User: The target is a ferredoxin from Candidatus Woesearchaeota, or possibly one domain of it: MSDKIVDEKFAKWNGIDRLKIKWNPKIDTDKCIGCGMCVTSCGRDVFRFNYESRKAVVQKPYNCLVGCTSCESWCVAKAISFPDKEYVRDIIKKDGLAAKSVQEVNSNKSKYEVEK

The starting binder is an antibody Fv: VH: DVQLQESGPSLVKPSQTLSLTCSVTGDSVTSGFSSWIRKFPGNRLEYMGYVASRGRTYYNPSLKSRISITRDTSKNQYYLDLNSVTTEDTATYYCANNGLEYWGQGTLVTVSA VL: DIVLTQSPATLSVTPGNSVSLSCRASQSVYVQLHWYQQKSHESPRLLIKFASILESGIPSRFSGSGSGTDFTLSINSVETEDFGMYFCQQDLYVTETFGGGTKLEIK

Predicted starting complex, target first:
């Protein structure tokens, strides 16, 4: 059943079950002008379009990349809202993700070194 | 543990402004959308609105001209102001956060002369 | 606004028996339908999210099903602690709306 709100390829973020991270857009349908920018431009299939109301809806909220707010910037009607990015920073601190990334980078120079 | 606690007056006179505070502990008010809900006598629940990142708000159209939801992230609190109340605004008011996963205990506000 | 109609309004059950509670939406809410329990003098408690996903800490005797307009909350082998009010709620569209509730009471 979770495949209706998140695609399998997005079900984990940095080893954390995506369903435990409440990062997703909300759309104020009263402000939405039905332009479809968020639907056509989000590369993660977060949005679908209701052709009767001619409004965008958030159908797979957990496909949203944790911390991404790109669709807010595209929405000229300012209909899209997000939680604060500080929430994401708190998760990174709580789960020690920065320290894990330092270790990964230090252990894999050939993978990550700046190309010459 | 996440806890939410409503505070404010239990009795408000008609035409006044109802002002409530939600204090959040164990998590941040930034951890989602910060919402207010009320339950009328007779068990009808009404979603009132939210405040989100960058101060963006959504208000139920039935309340839009009378409602204001704000927050203070440094105090980990958010607030409800409802103007020009009538006896029909008598209800138990709840704050809820993080997609309505966490609810306060509720505070009964009676509007009477 | 999306109207959520819950039925029955009251459901009397003997502990140990199983029950199903209905929620019908006036238009499709896909799977963005959530279930809450509210016991006397308590705040609502989230039971089921997204129609069928059990919230952490909720007993496995609770389950949810449905999508679109017709949704069901099922309780296998009702326990005495389960009596109280049950509400459905949708959040696909703002304004978010709640059903009128089903009172689960002892028979």
């Amino acid at each position: 059943m979770s495949d209706k709100i998140v695609d399998e390829k997005f079900a984990k973020w940095n080893g954390i079950d995506r369903l435990k991270i409440k990062w997703n857009p909300k759309i104020d349908t009263d402000k939405c002008i039905g332009c479809g920018m968020c639907v056509t431009s989000c590369g993660r299939d977060v949005f679908r379009f209701n052709y009767e109301s001619r409004k965008a809806v958030v159908q797979k909220p957990y496909n949203c990349l944790v911390g991404c707010t790109s669709c807010e910037s595209w929405c000229v009607a300012k209909a899209i809202s997000f939680p604060d990015k500080e929430y994401v920073r708190d998760i990174i601190k709580k789960d020690g993700l920065a320290a894990k990334s330092v270790q990964e980078v230090n252990s894999n120079k050939s993978k990550y070194e700046v190309e010459k | 543990d996440v806890q939410l606690q409503e505070s404010g007056p239990s009795l408000v006179k008609p035409s006044q402004t109802l002002s409530l505070t939600c204090s959040v502990t164990g998590d941040s008010v930034t951890s989602g959308f910060s919402s207010w809900i009320r339950k009328f006598p007779g068990n009808r629940l009404e979603y009132m609105g939210y405040v989100a990142s960058r101060g963006r708000t959504y208000y139920n159209p039935s309340l839009k001209s009378r409602i204001s939801i704000t927050r203070d992230t440094s105090k980990n609190q958010y607030y409800l102001d409802l103007n020009s109340v009538t006896t029909e605004d008598t209800a138990t008011y709840y704050c809820a956060n993080n997609g309505l996963e966490y609810w306060g205990q509720g505070t009964l506000v009676t509007v009477s002369a | 606004d999306i109207v959520l109609t819950q039925s029955p309004a009251t459901l009397s059950v003997t502990p140990g028996n199983s029950v199903s509670l209905s929620c019908r939406a006036s238009q499709s809410v896909y799977v963005q339908l959530h279930w809450y329990q509210q016991k006397s003098h308590e705040s609502p408690r989230l039971l089921i999210k997204f129609a069928s996903i059990l919230e952490s800490g909720i007993p496995s005797r609770f389950s949810g099903s449905g999508s679109g307009t017709d949704f069901t909350l099922s309780i296998n082998s009702v326990e005495t602690e389960d009596f109280g009010m049950y509400f459905c709620q949708q959040d696909l569209y703002v304004t978010e709306t709640f059903g009128g509730g089903t009172k689960l009471e002892i028979k």

Where do they meet?

Reply: The heavy chain covers the target's K26, the loop from I80 to D84, and nearby E72 and Y87. The light chain reaches the N-terminal residues and the stretch from V57 to Y62. Binder residues take the prefix H: or L:, target residues take none, and numbering runs sequentially along each chain. All structures and binding changes here are computed predictions, not measurements.

User: Is a candidate with F to Y at position H:33 and I to T at position L:53 likely to gain or lose affinity?

Reply: It is likely to lose affinity. H:Y33 keeps the ring's contacts with K26 and S81 through P83, and adds hydrogen bonds to the backbone of N24, K26 and S81. The smaller, polar L:T53 lets go of S2. That loss, or the cost of burying a hydroxyl, may outweigh the new bonds. The starting design remains the baseline.

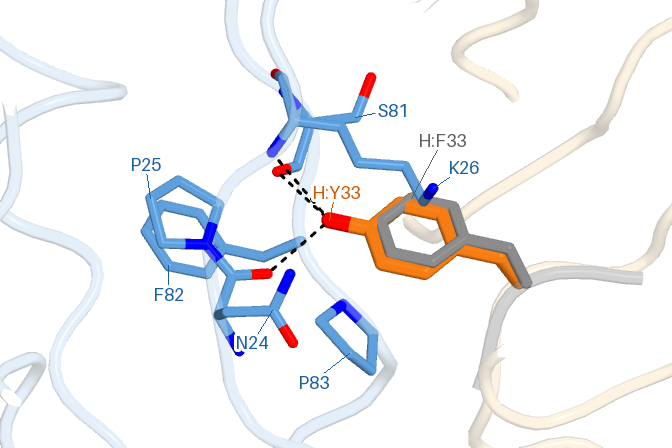
F to Y at position H:33, with the old side chain gray, the new one orange, and target residues including N24, K26 and S81 blue. The close-ups each come from a single predicted structure, whose polar contacts are dashed; some don't hold up in repeat predictions, and the text doesn't count them.

User: Is A to L at position H:52, with R to S at position H:54, an upgrade?

Reply: No, a large predicted downgrade, and the binder docks differently. H:A52 only grazes S81 and F82, whereas the leucine ends up against Y87 and D90. Position H:54 trades its E72 salt bridge for a backbone hydrogen bond to D90. Added bulk and lost charge could each unsettle the original fit.

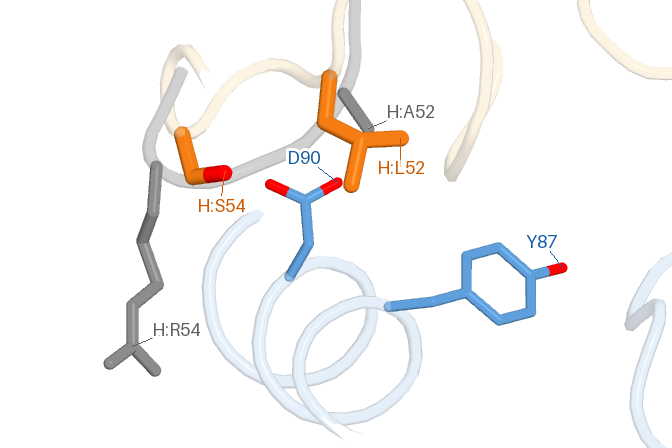
A to L at position H:52 and R to S at position H:54 near Y87 and D90, with the old binder overlaid on the new pose.

User: Can I order G to E at position H:32 with E to L at position L:96 without worrying about losing binding?

Reply: No, binding likely drops sharply. The glycine lightly brushes P83, while the glutamate lies against Y87 in a shifted pose. Leucine cannot keep L:E96's salt bridge to K26, and H:F33 and H:Y50 lose that lysine too. The grip around K26 seems to unravel, though either mutation could contribute.

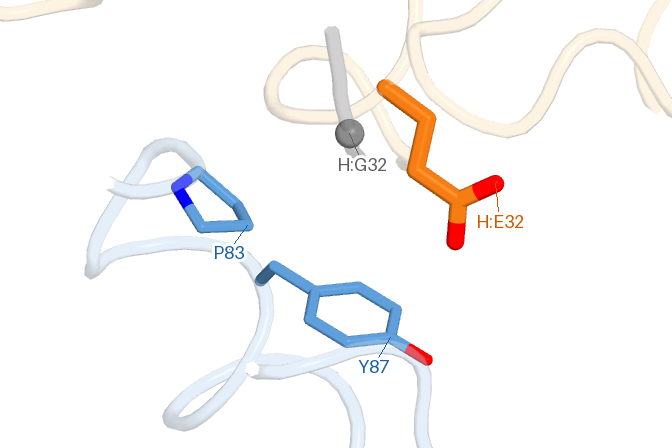
G to E at position H:32, beside P83 and Y87.

User: Should I expect T to V at position H:30 and L to G at position L:92 to leave binding intact, or change it?

Reply: Expect a change, much for the worse. In the baseline, H:T30 rests against D84 and L:L92 skims V57 and V58. The candidate has no reliable docking arrangement, so contacts cannot explain the result. Glycine might make the light chain's third binding loop too flexible.

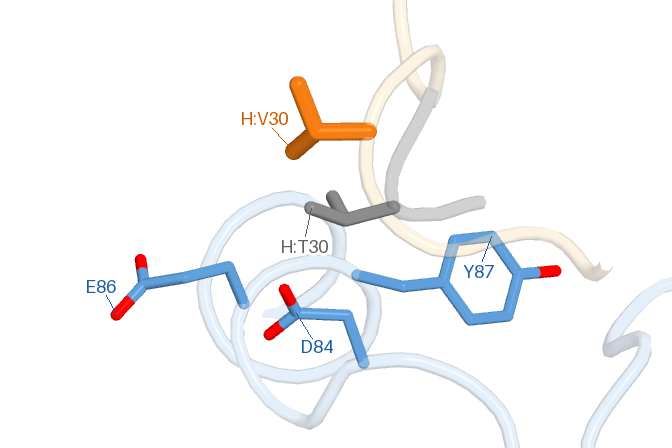
T to V at position H:30, near D84, E86 and Y87.

User: How would binding shift with Q to H at position L:32 and I to K at position L:53?

Reply: It would probably not shift. Histidine keeps the glutamine's hydrogen bond to the Q59 backbone but drops the one to V58. Lysine leaves S2, pairs with D3 and lies along I5 and L19, while L:F50 loses P61. Gains and losses appear to cancel, and the baseline stays.

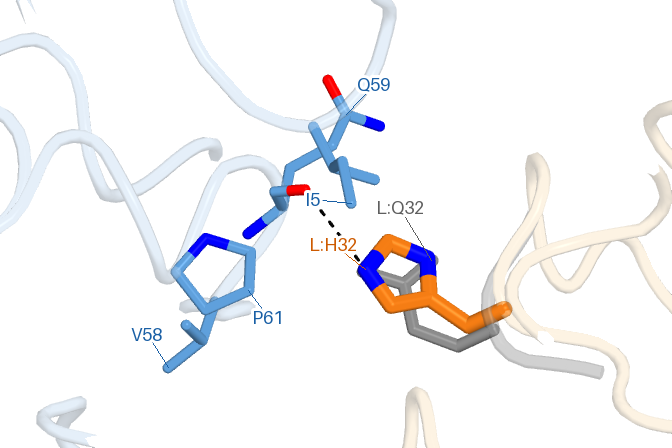
Q to H at position L:32, near V58, Q59 and P61.

User: Claim: S to F at position H:53 with Y to G at position L:30 makes a better binder than the baseline. Agree or disagree?

Reply: Disagree; it is predicted to bind far worse, with no dependable pose. H:S53 sits against D84 and bonds backbone to backbone with F82, a close approach that a phenyl ring may obstruct. Glycine also removes the L:Y30 ring, which touches K4 and Q59 and hydrogen-bonds to the K4 backbone.

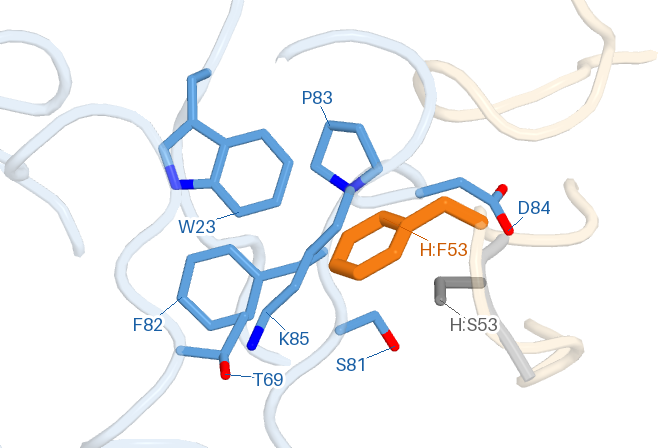
S to F at position H:53, overlaid on the baseline pose near F82, P83 and D84.

User: Would T to V at position H:30 with Y to F at position H:58 gain or lose affinity?

Reply: It is likely to gain affinity, and it becomes the baseline with both mutations. Valine gives up the threonine's contact with D84, and H:F58 meets D28 just as the tyrosine does. Each mutation removes a hydroxyl, but the contacts don't explain the gain. Since valine is tolerated here, glycine at L:92 looks the likelier cause of that earlier pair's decline.

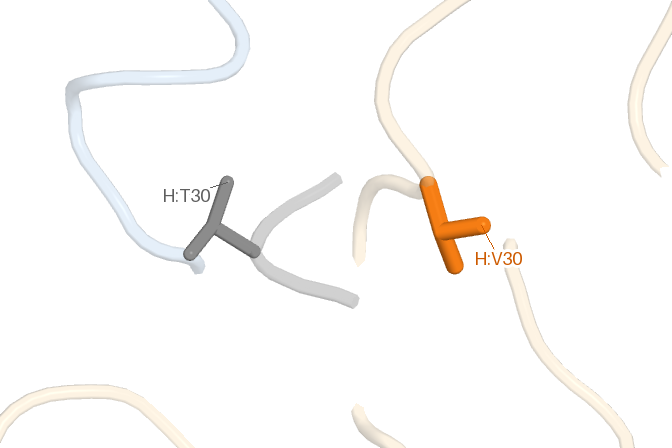
T to V at position H:30, with the old binder overlaid on the new pose and no target residue close enough to draw.

User: Is R to N at position H:54, with N to D at position H:98, an upgrade?

Reply: No, a predicted downgrade. Neutral H:N54 reduces the E72 salt bridge to a hydrogen bond. H:D98 makes a backbone hydrogen bond with K22, which the asparagine already touches. H:S53's backbone bond to F82 and H:R71's salt bridge to D84 both disappear. Making the binder more negative may suit this acidic patch poorly.

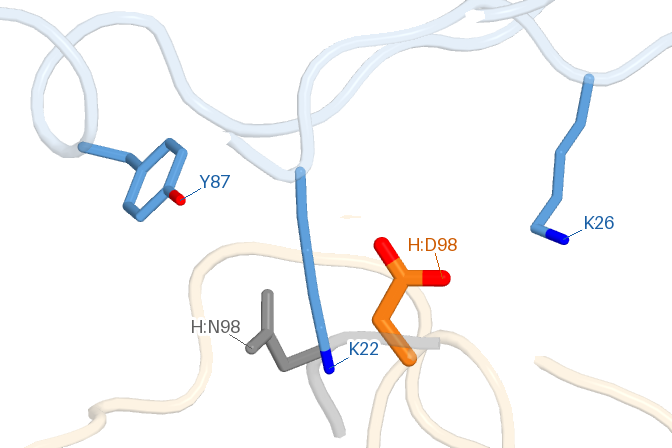
N to D at position H:98, near K22, K26 and Y87.

User: Can I order S to Y at position H:28 with Y to R at position H:50 and count on keeping binding?

Reply: No, binding likely falls steeply. H:Y28 reaches D90 and K94, where serine has no lasting contact. But H:Y50, which lies against K26 and S81, gives way to a positive charge right beside K26. Repulsion plausibly disturbs the fit, as H:F33 also loses S81 and L:Y30 loses its bond to K4.

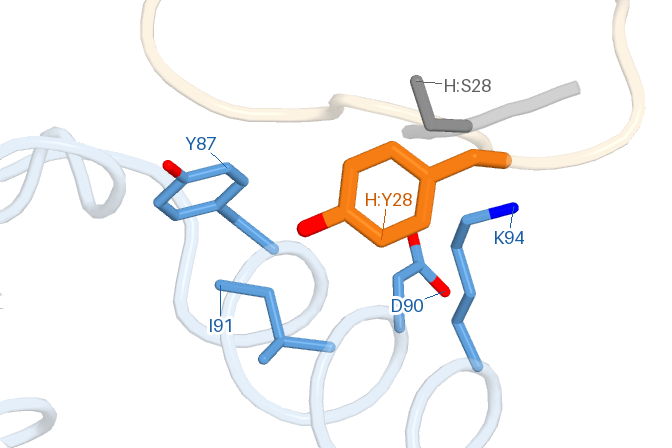
S to Y at position H:28, near Y87, D90 and K94.

User: Should I expect S to P at position H:53 and F to L at position L:50 to leave binding intact, or change it?

Reply: The prediction is a large change for the worse. Proline touches P83 and D84 but, lacking both a backbone NH and a hydroxyl, keeps none of the serine's hydrogen bonds to F82 and D84. The H:R71 salt bridge goes too. Leucine retains I5 and Y62 but misses P61, which the phenylalanine covers.

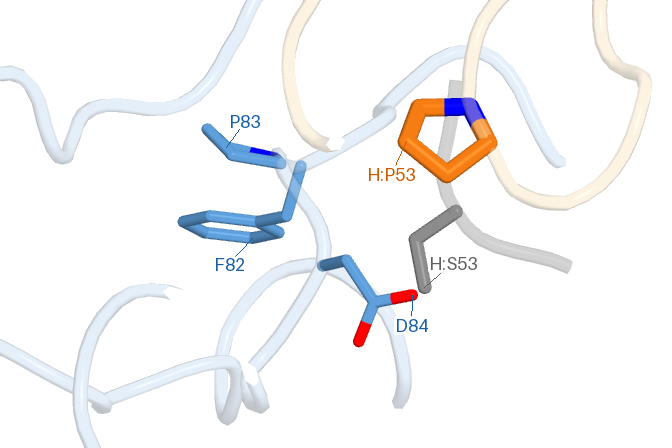
S to P at position H:53, beside F82, P83 and D84.

User: How would binding shift if the binder took on K to Y at position L:49 and E to L at position L:96?

Reply: It would likely weaken greatly. Tyrosine removes a positive charge near K22 and hydrogen-bonds to the L19 backbone. Leucine again forfeits the K26 salt bridge, and although L:D91 picks up that lysine, H:Y50 loses it and L:Y30 leaves K4. Both candidates with L:L96 fare badly, suggesting that the glutamate matters.

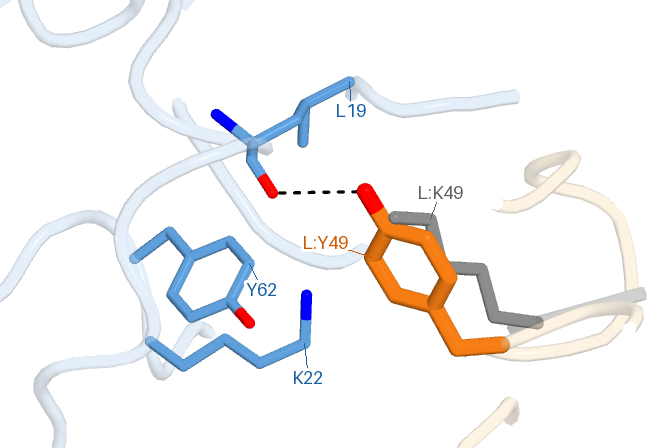
K to Y at position L:49, near L19, K22 and Y62.

User: Claim: R to N at position H:54 with Y to A at position L:30 beats the baseline. Agree or disagree?

Reply: Disagree; its modelled binding is far worse. H:N54 again offers E72 only a hydrogen bond, and the same links to F82 and D84 vanish. Alanine loses the tyrosine's hold on K4 and scarcely reaches Q59. This drop exceeds the earlier one with H:N54, hinting that the missing ring adds to the cost.

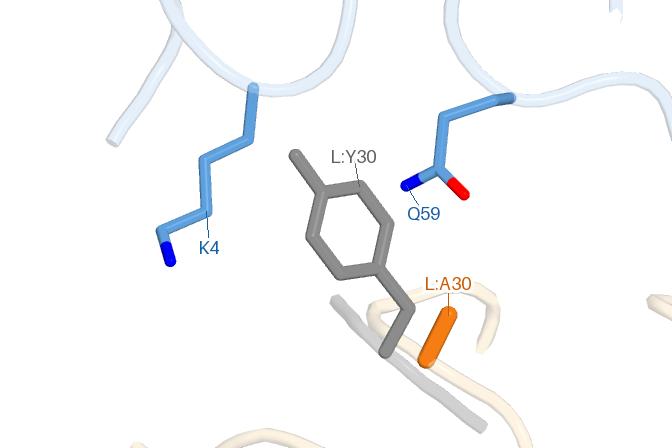
Y to A at position L:30, near K4 and Q59.

User: Is affinity likely to rise or fall with Y to Q at position H:50 and Q to R at position L:32?

Reply: It is likely to fall a long way, and no convincing complex emerges. Glutamine lacks the flat ring that H:Y50 lays against K26 and S81. Arginine may be too long to replace L:Q32's bond to the Q59 backbone. Without a trustworthy pose, both explanations are tentative.

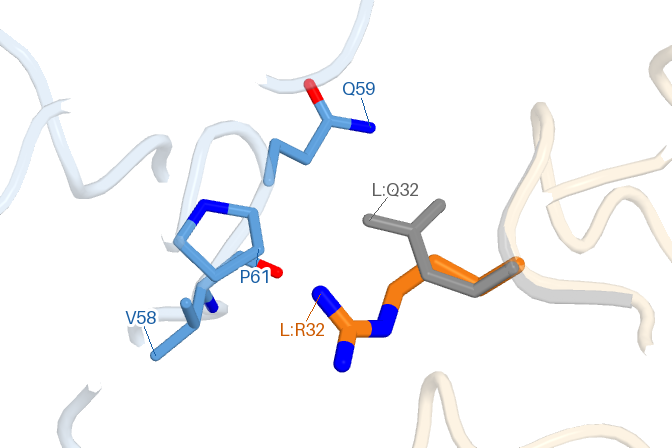
Q to R at position L:32, overlaid on the baseline pose near V58, Q59 and P61.

User: Is S to V at position H:53, with F to N at position L:50, an upgrade?

Reply: No, it is computed to be a major downgrade. Valine loses the serine's hydrogen bonds and only skims F82 through D84, perhaps because its branched side chain holds the loop away. The small, polar L:N50 keeps I5 but loses P61 and Y62. L:Y30 and L:Q32 also lose their bonds to the target backbone.

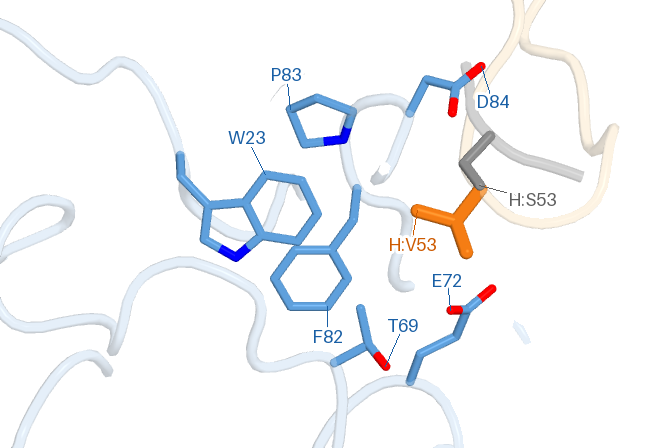
S to V at position H:53, near F82, P83 and D84.

User: Can I order S to R at position H:28 with I to L at position L:53 without worrying about losing binding?

Reply: Yes, binding is predicted to improve, and both mutations join the baseline. Where serine makes no stable contact, H:R28 forms salt bridges with D90 and D95 and lies along K94, despite their like charges. Neighboring H:D27 gains a backbone hydrogen bond with K94. Leucine touches S2 as isoleucine does, so arginine's reach to the acidic helix is the likelier cause, though it is not tested alone.

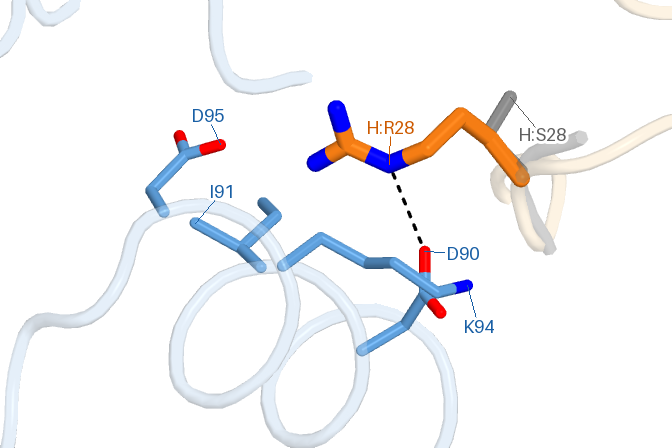
S to R at position H:28, beside D90, K94 and D95.

User: Should I expect V to D at position H:29 and V to A at position L:31 to leave binding intact, or change it?

Reply: Expect a change for the worse. H:V29 nestles against Y87 and D90, with a backbone hydrogen bond to the latter. Aspartate hardly contacts either, plausibly because D90 repels it, and H:R28 loses its D90 salt bridge. L:A31 still touches K4, as the valine does.

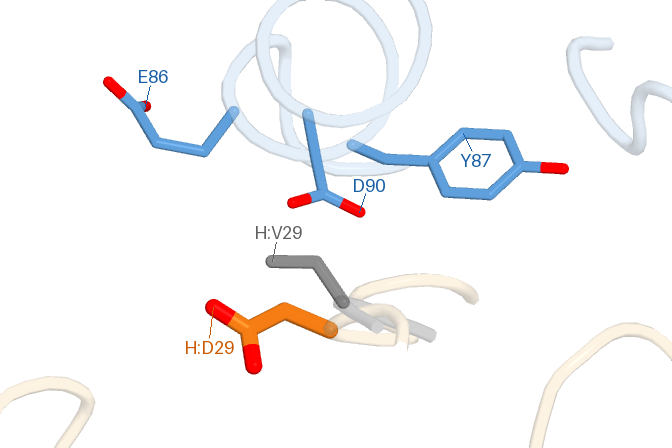
V to D at position H:29, near E86, Y87 and D90.

User: How would binding shift with Y to R at position H:50 and Y to V at position L:30?

Reply: It would likely weaken severely, with no credible placement on the target. The candidate removes the ring against K26 and the ring that holds K4 and Q59. Arginine may again be repelled by K26, and valine cannot supply the tyrosine's hydroxyl.

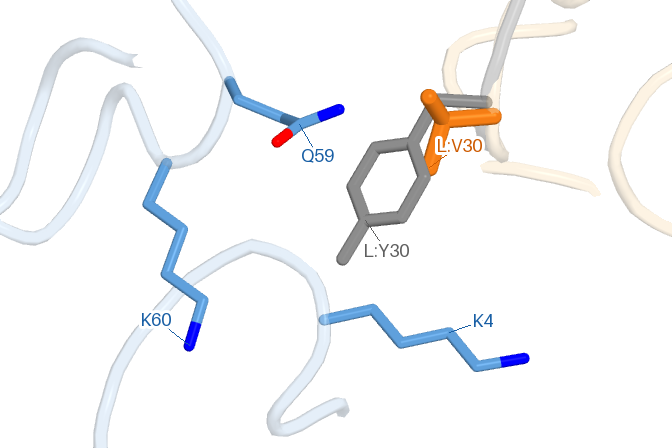
Y to V at position L:30, overlaid on the baseline pose near K4, Q59 and K60.

User: Claim: S to I at position H:53 with R to W at position H:56 binds better than the baseline. Agree or disagree?

Reply: Disagree; predicted binding is much worse. Isoleucine keeps D84 but loses the serine's hydrogen bonds to F82. Tryptophan spreads over E72, K78 and S81 and hydrogen-bonds to E72, yet gives up the arginine's salt bridge and its bond to the I80 backbone. Farther off, H:R28 loses D95. Extra bulk seems a poor substitute for these polar links.

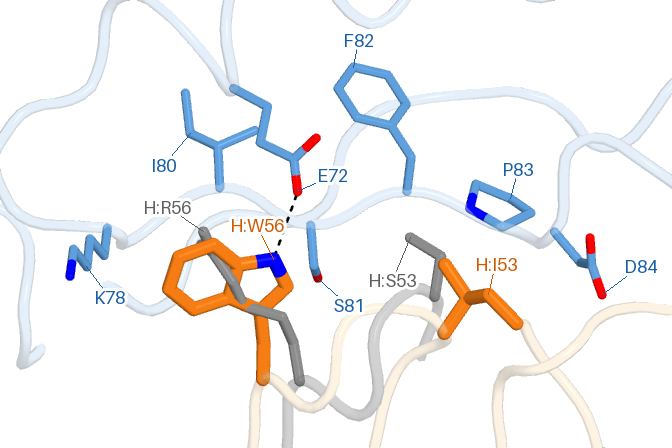
S to I at position H:53 and R to W at position H:56, near E72, I80, S81 and F82.

User: Which design comes out best overall?

Reply: The current baseline, which has a confidently modelled interface and is predicted to bind better than the start. It carries S to R at position H:28, T to V at position H:30, Y to F at position H:58 and I to L at position L:53.

Its sequence is: VH: DVQLQESGPSLVKPSQTLSLTCSVTGDRVVSGFSSWIRKFPGNRLEYMGYVASRGRTFYNPSLKSRISITRDTSKNQYYLDLNSVTTEDTATYYCANNGLEYWGQGTLVTVSA VL: DIVLTQSPATLSVTPGNSVSLSCRASQSVYVQLHWYQQKSHESPRLLIKFASLLESGIPSRFSGSGSGTDFTLSINSVETEDFGMYFCQQDLYVTETFGGGTKLEIK

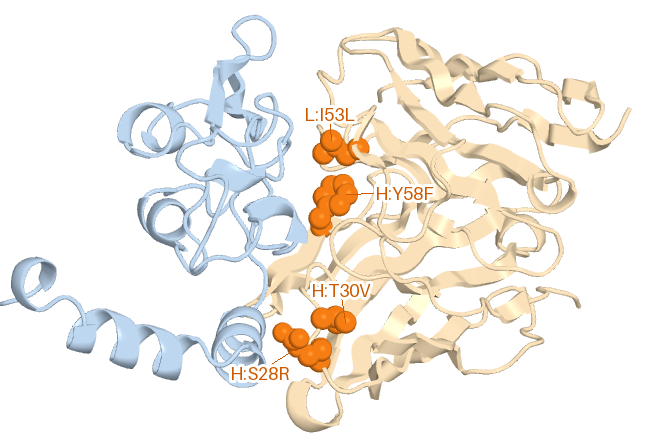
The final complex, with the target pale blue, the binder pale orange and the side chains that differ from the start as orange spheres.

User: What does this target want from a binder?

Reply: Mutations come in pairs, so single-position preferences are inferences. The predictions favor positive side chains facing the acidic residues: H:R28 at D90 and D95, H:R54 and H:R56 at E72, and H:R71 at D84. Around K26, they favor the rings of H:F33 and H:Y50 and the negative charge of L:E96.

They also favor a small serine at H:53 against the F82 backbone, nonpolar H:V29 against Y87, tyrosine at L:30 for K4 and Q59, and phenylalanine at L:50 for I5 and Y62. Positions L:32 and L:53 tolerate some variation.

The changes to avoid are bulk or proline at H:53, a positive charge beside K26, a negative charge beside D90, and shrinking the light chain's aromatic residues. New contacts tend not to help when the established ones are lost.